Designing a minibinder against an EVE domain-containing protein from Prymnesiaceae

Target sequence: MGKRKLATALAAGCAATVACPAASGAAAPPAACWLLKSEPHDYSIAQESLAVDRTTTWDGVRSTAARARLRAMRVGERCLFYHSSCKQIGVAGEALVRRTAYPDPADGEWLVVDIEFAEDWGEVVSLSTLKEHREGALKGLALFTNPRLSVQPVSPEHYEFILSLRGRCVSQEQAA

Starting binder: QYSPEQRAAIAQQERLFEEIKAYIANLSPERRNKFLKRYIKRLQYAIARDPDNPAKQQALVAAKREYESQ

Structure prediction before any mutation:
Amino acid sequence: MGKRKLATALAAGCAATVACPAASGAAAPPAACWLLKSEPHDYSIAQESLAVDRTTTWDGVRSTAARARLRAMRVGERCLFYHSSCKQIGVAGEALVRRTAYPDPADGEWLVVDIEFAEDWGEVVSLSTLKEHREGALKGLALFTNPRLSVQPVSPEHYEFILSLRGRCVSQEQAA
Amino acid sequence: QYSPEQRAAIAQQERLFEEIKAYIANLSPERRNKFLKRYIKRLQYAIARDPDNPAKQQALVAAKREYESQ
Repeated sequence: MGKRKLATALAAGCAATVACPAASGAAAPPAACWLLKSEPHDYSIAQESLAVDRTTTWDGVRSTAARARLRAMRVGERCLFYHSSCKQIGVAGEALVRRTAYPDPADGEWLVVDIEFAEDWGEVVSLSTLKEHREGALKGLALFTNPRLSVQPVSPEHYEFILSLRGRCVSQEQAA
Repeated sequence: QYSPEQRAAIAQQERLFEEIKAYIANLSPERRNKFLKRYIKRLQYAIARDPDNPAKQQALVAAKREYESQ
């Protein structure tokens, strides 16, 4: 995905919400939002809502590409909580980056971040619904172009579009 | 003893732990143990970052007791 103008990125507020004080330090306005994959049988949005301080250490990220994404995160950046390998595959809620990448205390070879619960949608915006927009509003979404990546960048435009899909697919998801 | 803020945090943590017990009661024993081990581990991480936190210390005692009763 190409960058917007550097001046727009320097404005900082365009690349992130007001709660996100700056875009990443590496590039002017890279994606300020994220998608985190989790198998809900192992760790669901419901479990995240029950976490200590509603915050968990996001561990088990092993691939080099996914670790690079962890290093790019900044406090306050928004995350889509994506349920994978389950009956209702898709985005189930939201979280926030609470603490930027640090060595995992249990295994210092790997990096972790702290992720704070923001919202359980009570519904899933399904992968099938997201795919309906693959060639439109969600063109270029990393979920489609790099589906094995467990920590993915999401542009603010894609993020807001995904939020707008809530409620529109509820009857189709429940019927499926 | 505890400040008003600390007492509120303790009460909130107690309510949360009752929700946790209700949630895990519907899990198999294996899944319940896995949840509690993860919860205890993350409590220990949180306490390491904020050791003067009586709500978390009490939560750790409660979680360990629940785990050992499995």

All structures and binding outcomes here are computer predictions, not measurements.

1. Q: How would F35→L/L43→M in the binder change its predicted engagement with the target? A: It weakens engagement, so the starting design remains the reference. In the binder's second helix, position 35 trades packing against target Q47 for target D42, while M43 keeps leucine's contact with target V52. The pose shifts, and binder Y23 and Y39 lose target L50 and V52 respectively. That lost hydrophobic contact may outweigh the new contacts made by binder R42 and Y45.

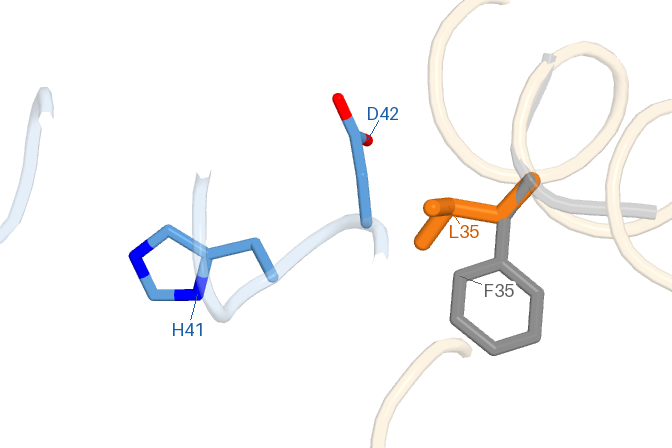
F35→L near target H41 and D42, with the old binder overlaid on the new pose, the old side chain gray, the new one orange and target residues blue. The close-ups each come from a single predicted structure, whose polar contacts are dashed; the text goes by what most predictions agree on, which may be fewer bonds.

2. Q: Will L43→I/K56→L let the binder engage the target more strongly? A: No, less strongly, the prediction says. Binder I43 touches target V52 as leucine did. In the third helix, K56 forms a salt bridge with target D53, whereas L56 rests against V52. Losing the charge pair is a plausible cost, though the replacements are not tested separately.

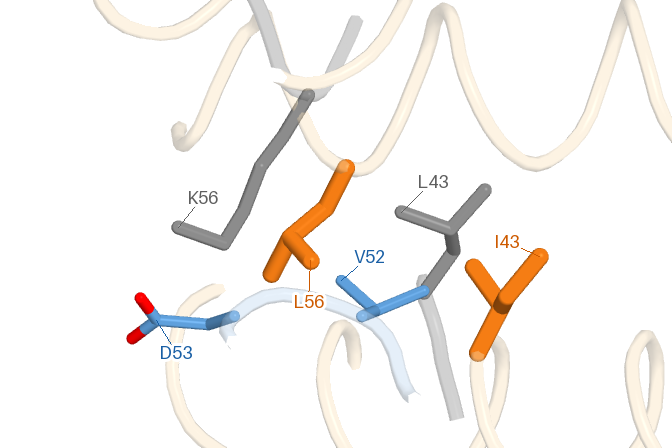
L43→I and K56→L beside target V52 and D53.

3. Q: Is the L16→F/F35→L variant predicted to bind more tightly than the reference? A: No; binding is far weaker. In the reference, binder L16 in the first helix packs against target L50, and F35 against target Q47. The variant has no reliable placement, so its contacts cannot explain the drop.

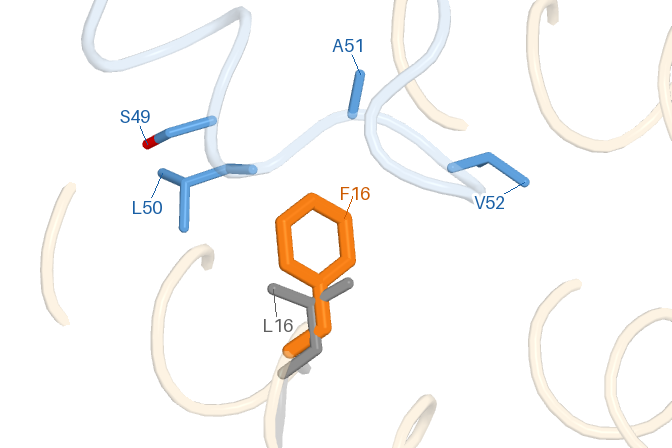
L16→F, overlaid on the earlier pose, near target L50, A51 and V52.

4. Q: Compare L16→I/F35→N with the reference: which is expected to bind more tightly? A: The variant, which becomes the reference. Binder I16 only grazes target L50, which binder E19 now contacts in a shifted pose. N35 exchanges phenylalanine's packing for hydrogen bonds to target Q47 and the backbone of target H41. A small amide may suit this polar spot better than a ring, although I16 could contribute.

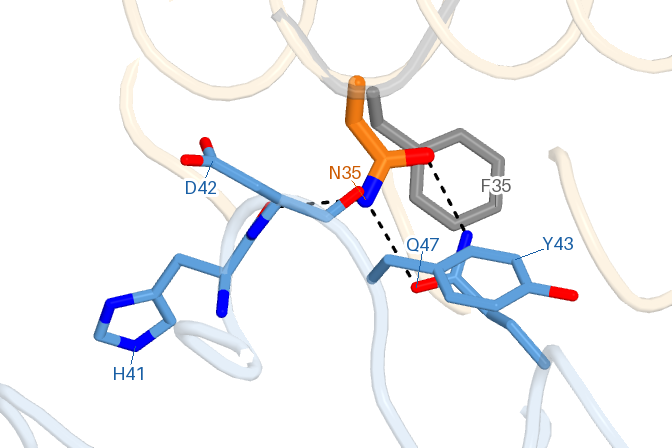
F35→N near target H41, D42 and Q47, with the old binder overlaid on the new pose.

5. Q: How would N35→I/K41→N change the modelled engagement? A: It weakens it greatly, leaving no dependable pose. Isoleucine cannot make binder N35's side-chain hydrogen bonds, and asparagine lacks the charge that pairs binder K41, in the second helix, with target D59. Either loss could be responsible.

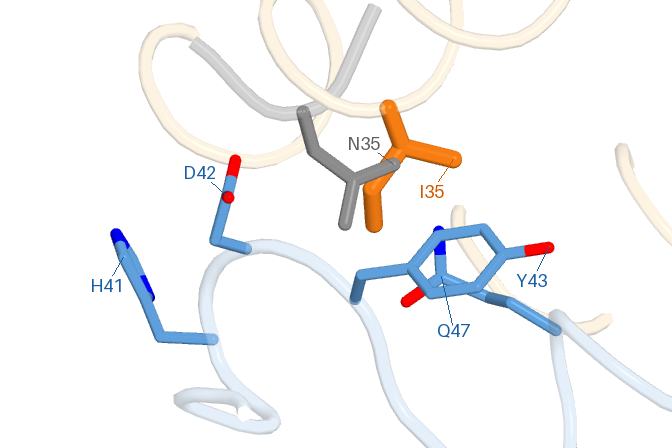
N35→I by target H41, D42 and Q47.

6. Q: Will A22→F/R42→Y let the binder engage more strongly? A: No, predicted engagement falls sharply, and the binder's position becomes uncertain. Binder A22, in the first helix, has no lasting target contact in the reference. Binder R42 packs against target Y43 and hydrogen-bonds to target T56 and the T57 backbone. A rigid ring may fit poorly there, but the added bulk at 22 is also a suspect.

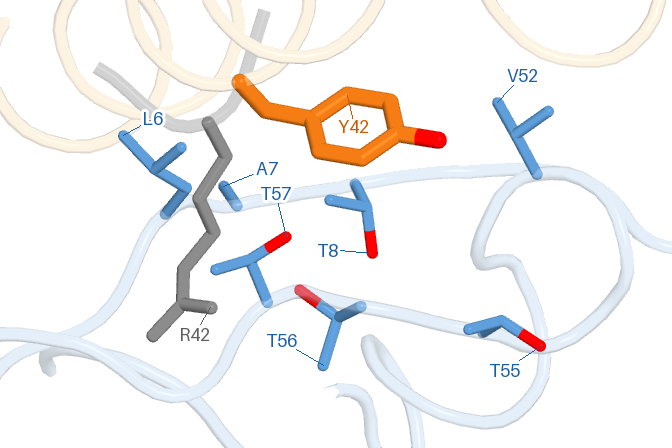
R42→Y by target T55, T56 and T57.

7. Q: Does the E19→K/Y45→W variant bind more tightly than the reference? A: No; computed binding is much weaker. Binder K19 keeps the contact with target L50. Binder Y45, in the second helix, lies against target T57, D59 and D104 through A106, hydrogen-bonding to D104, but W45 merely brushes target R99. The pose moves, and binder R49 loses its bonds to target D53, T55 and T57. Tryptophan may be too large, though the charge reversal at 19 could also matter.

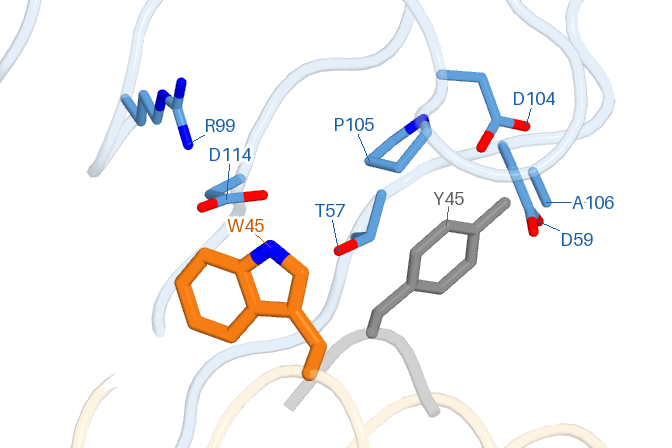
Y45→W near target T57, R99, D104 and P105.

8. Q: Compare N35→L/Y45→R with the reference: which is predicted to bind more tightly? A: The reference, by a wide margin. No trustworthy pose emerges for the variant. Leucine removes the amide that binder N35 offers target H41 and Q47, while arginine puts a flexible, charged chain where binder Y45 covers target T57 and P105. Their effects cannot be separated.

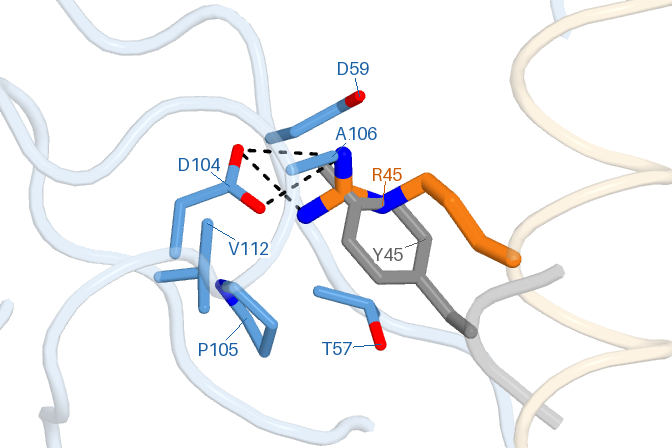
Y45→R near target T57, D104 and P105.

9. Q: How would Y23→R/R42→D change the expected engagement? A: It strengthens it, and the variant becomes the reference. In the first helix, Y23 packs against target Q47 and hydrogen-bonds to the target P40 backbone; R23 only skims target A46 and L50. Binder D42 retains arginine's hydrogen bonds to target T56 and the T57 backbone. As the pose shifts, binder R38 bonds to these same partners and packs against target Y43. The short aspartate may make room for R38, but neither replacement can be credited alone.

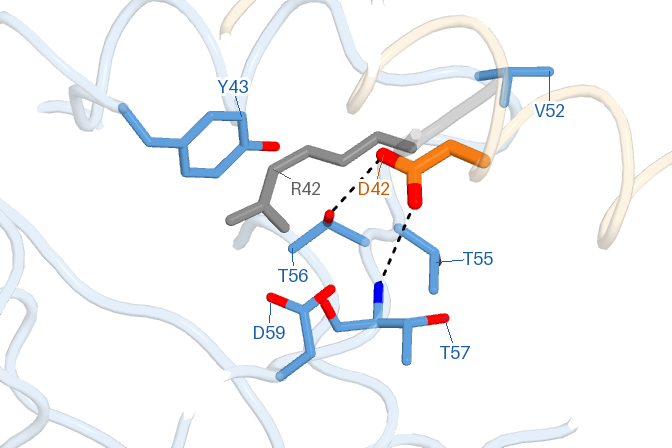
R42→D by target Y43, T56 and T57.

10. Q: Will D42→E let the binder engage more strongly? A: No, far less strongly in the prediction. Binder E42 still hydrogen-bonds to target T56, but reaches toward target A51 and V52, bonding to the V52 backbone instead of T57's. Binder R38 loses its bonds to target T56 and T57, and binder N35 its bond to target H41. With charge unchanged, the extra length appears to disrupt this network.

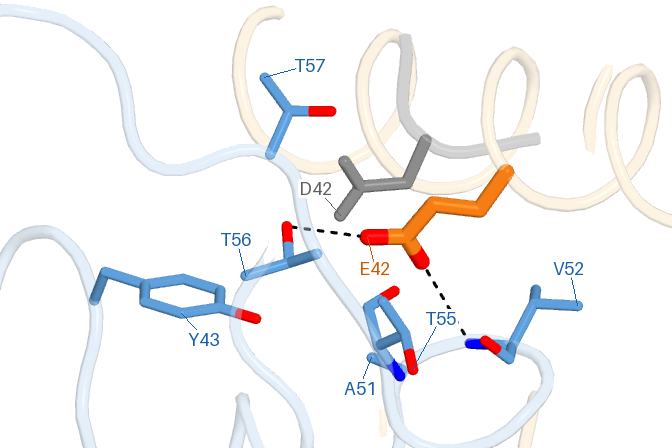
D42→E near target V52, T56 and T57.

11. Q: Is the Y45→I variant expected to bind more tightly than the reference? A: Yes, more tightly, and it is carried forward. Binder I45 keeps the packing against target T57 and P105 while giving up tyrosine's hydrogen bonds to target D104 and the A106 backbone. Binder R49 gains a hydrogen bond to target Y102 and a salt bridge with target D114, despite nearing the positive target R99. A compact hydrophobic side chain seems sufficient here and may let R49 settle.

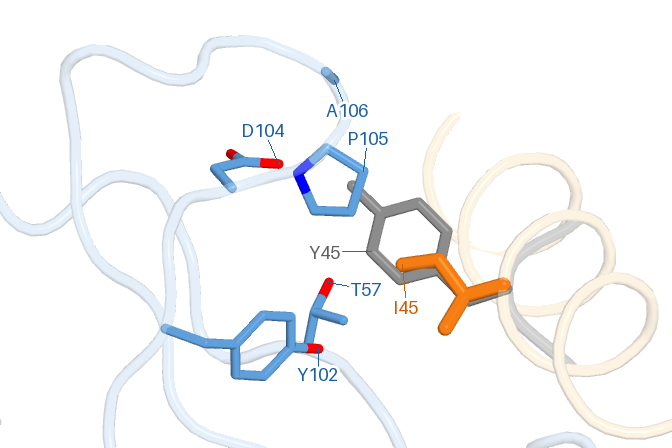
Y45→I among target T57, Y102, D104 and P105.

12. Q: Compare I45→D with the reference: which binds more tightly? A: The reference, predicted to be far ahead. Binder D45 makes no persistent contact, abandoning target T57 and P105. Binder R38 loses its bonds to target T56 and T57, and binder K41 its salt bridge with target D59. A carboxylate probably suits neither the nonpolar contact nor the nearby acidic residues.

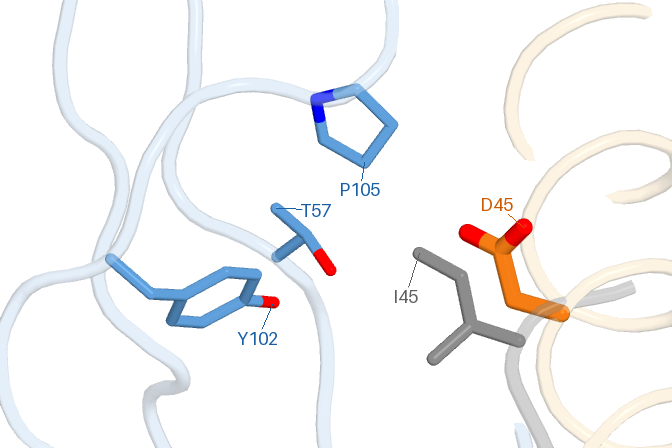
I45→D near target T57, Y102 and P105.

13. Q: How would K56→T change the computed engagement? A: It weakens it greatly. Binder K56 lies along target V52 and pairs with target D53; the short, neutral threonine hardly reaches V52 and forms no salt bridge. Binder A46 also loses target V52, and binder R49 its bond to target Y102. Lysine's reach and charge both seem useful, consistent with candidate 2.

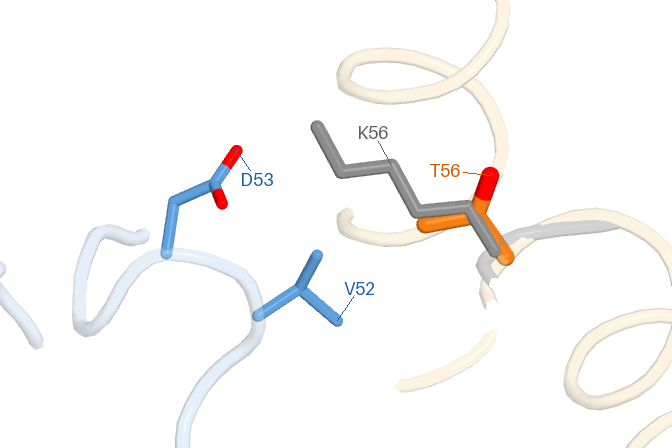
K56→T beside target V52 and D53.

14. Q: Will L27→M/K41→I let the binder engage more strongly? A: No, modelled engagement is much weaker. Binder loop position 27 moves from target H41 to target D42. Binder I41 packs against target P105 but cannot replace lysine's salt bridges with target D59 and D104. Binder N35 and R38 also lose hydrogen bonds. The missing charge is a likely cause, though M27 may contribute.

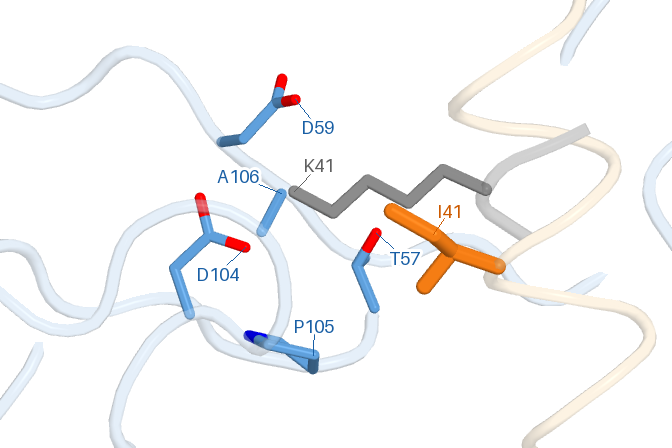
K41→I near target D59, D104 and P105.

15. Q: Does the E19→I/K41→Y variant bind more tightly than the reference? A: No; predicted binding is weaker. Binder I19 preserves the contact with target L50. Binder Y41 packs against target T57 and A106 and hydrogen-bonds to target D104, but the salt bridges disappear. A neutral donor may only partly replace lysine, though I19's effect is not isolated.

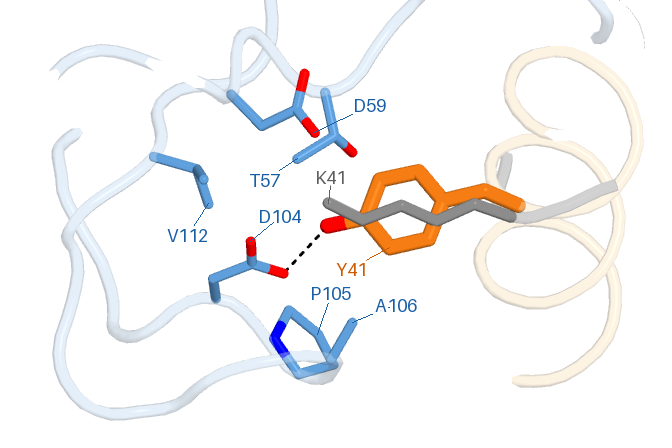
K41→Y near target T57, D59, D104 and A106.

The best design is candidate 11, carrying L16→I/Y23→R/F35→N/R42→D/Y45→I. It is predicted to bind far better than the start, with a confidently modelled interface.

Final binder: QYSPEQRAAIAQQERIFEEIKARIANLSPERRNKNLKRYIKDLQIAIARDPDNPAKQQALVAAKREYESQ

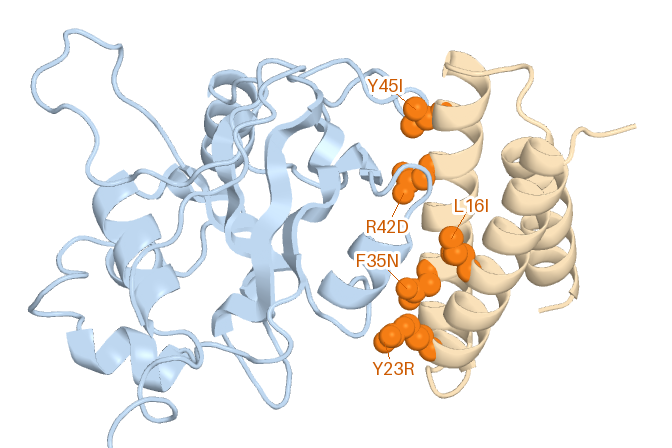
The final complex, with the target pale blue, the binder pale orange and side chains that differ from the start as orange spheres.

The predictions favor a mostly polar second helix on the binder: a small amide at 35 for target H41 and Q47, and a short aspartate at 42 beside R38 for target T56 and T57. They favor lysine at 41 for target D59 and D104, and at 56 for target D53. Binder R31 and K34 pair with target D42, and binder R49 with target D114, though these positions are never varied.

Compact hydrophobic residues complete the modelled interface: binder I45 against target T57 and P105, binder L43 and A46 against target V52, and binder I16 and I20 against target L50.

Replacements tested alone argue against glutamate at 42, aspartate at 45 and threonine at 56. Paired replacements suggest, less firmly, avoiding hydrophobic residues at 35, neutral ones at 41, tyrosine at 42, and tryptophan or arginine at 45.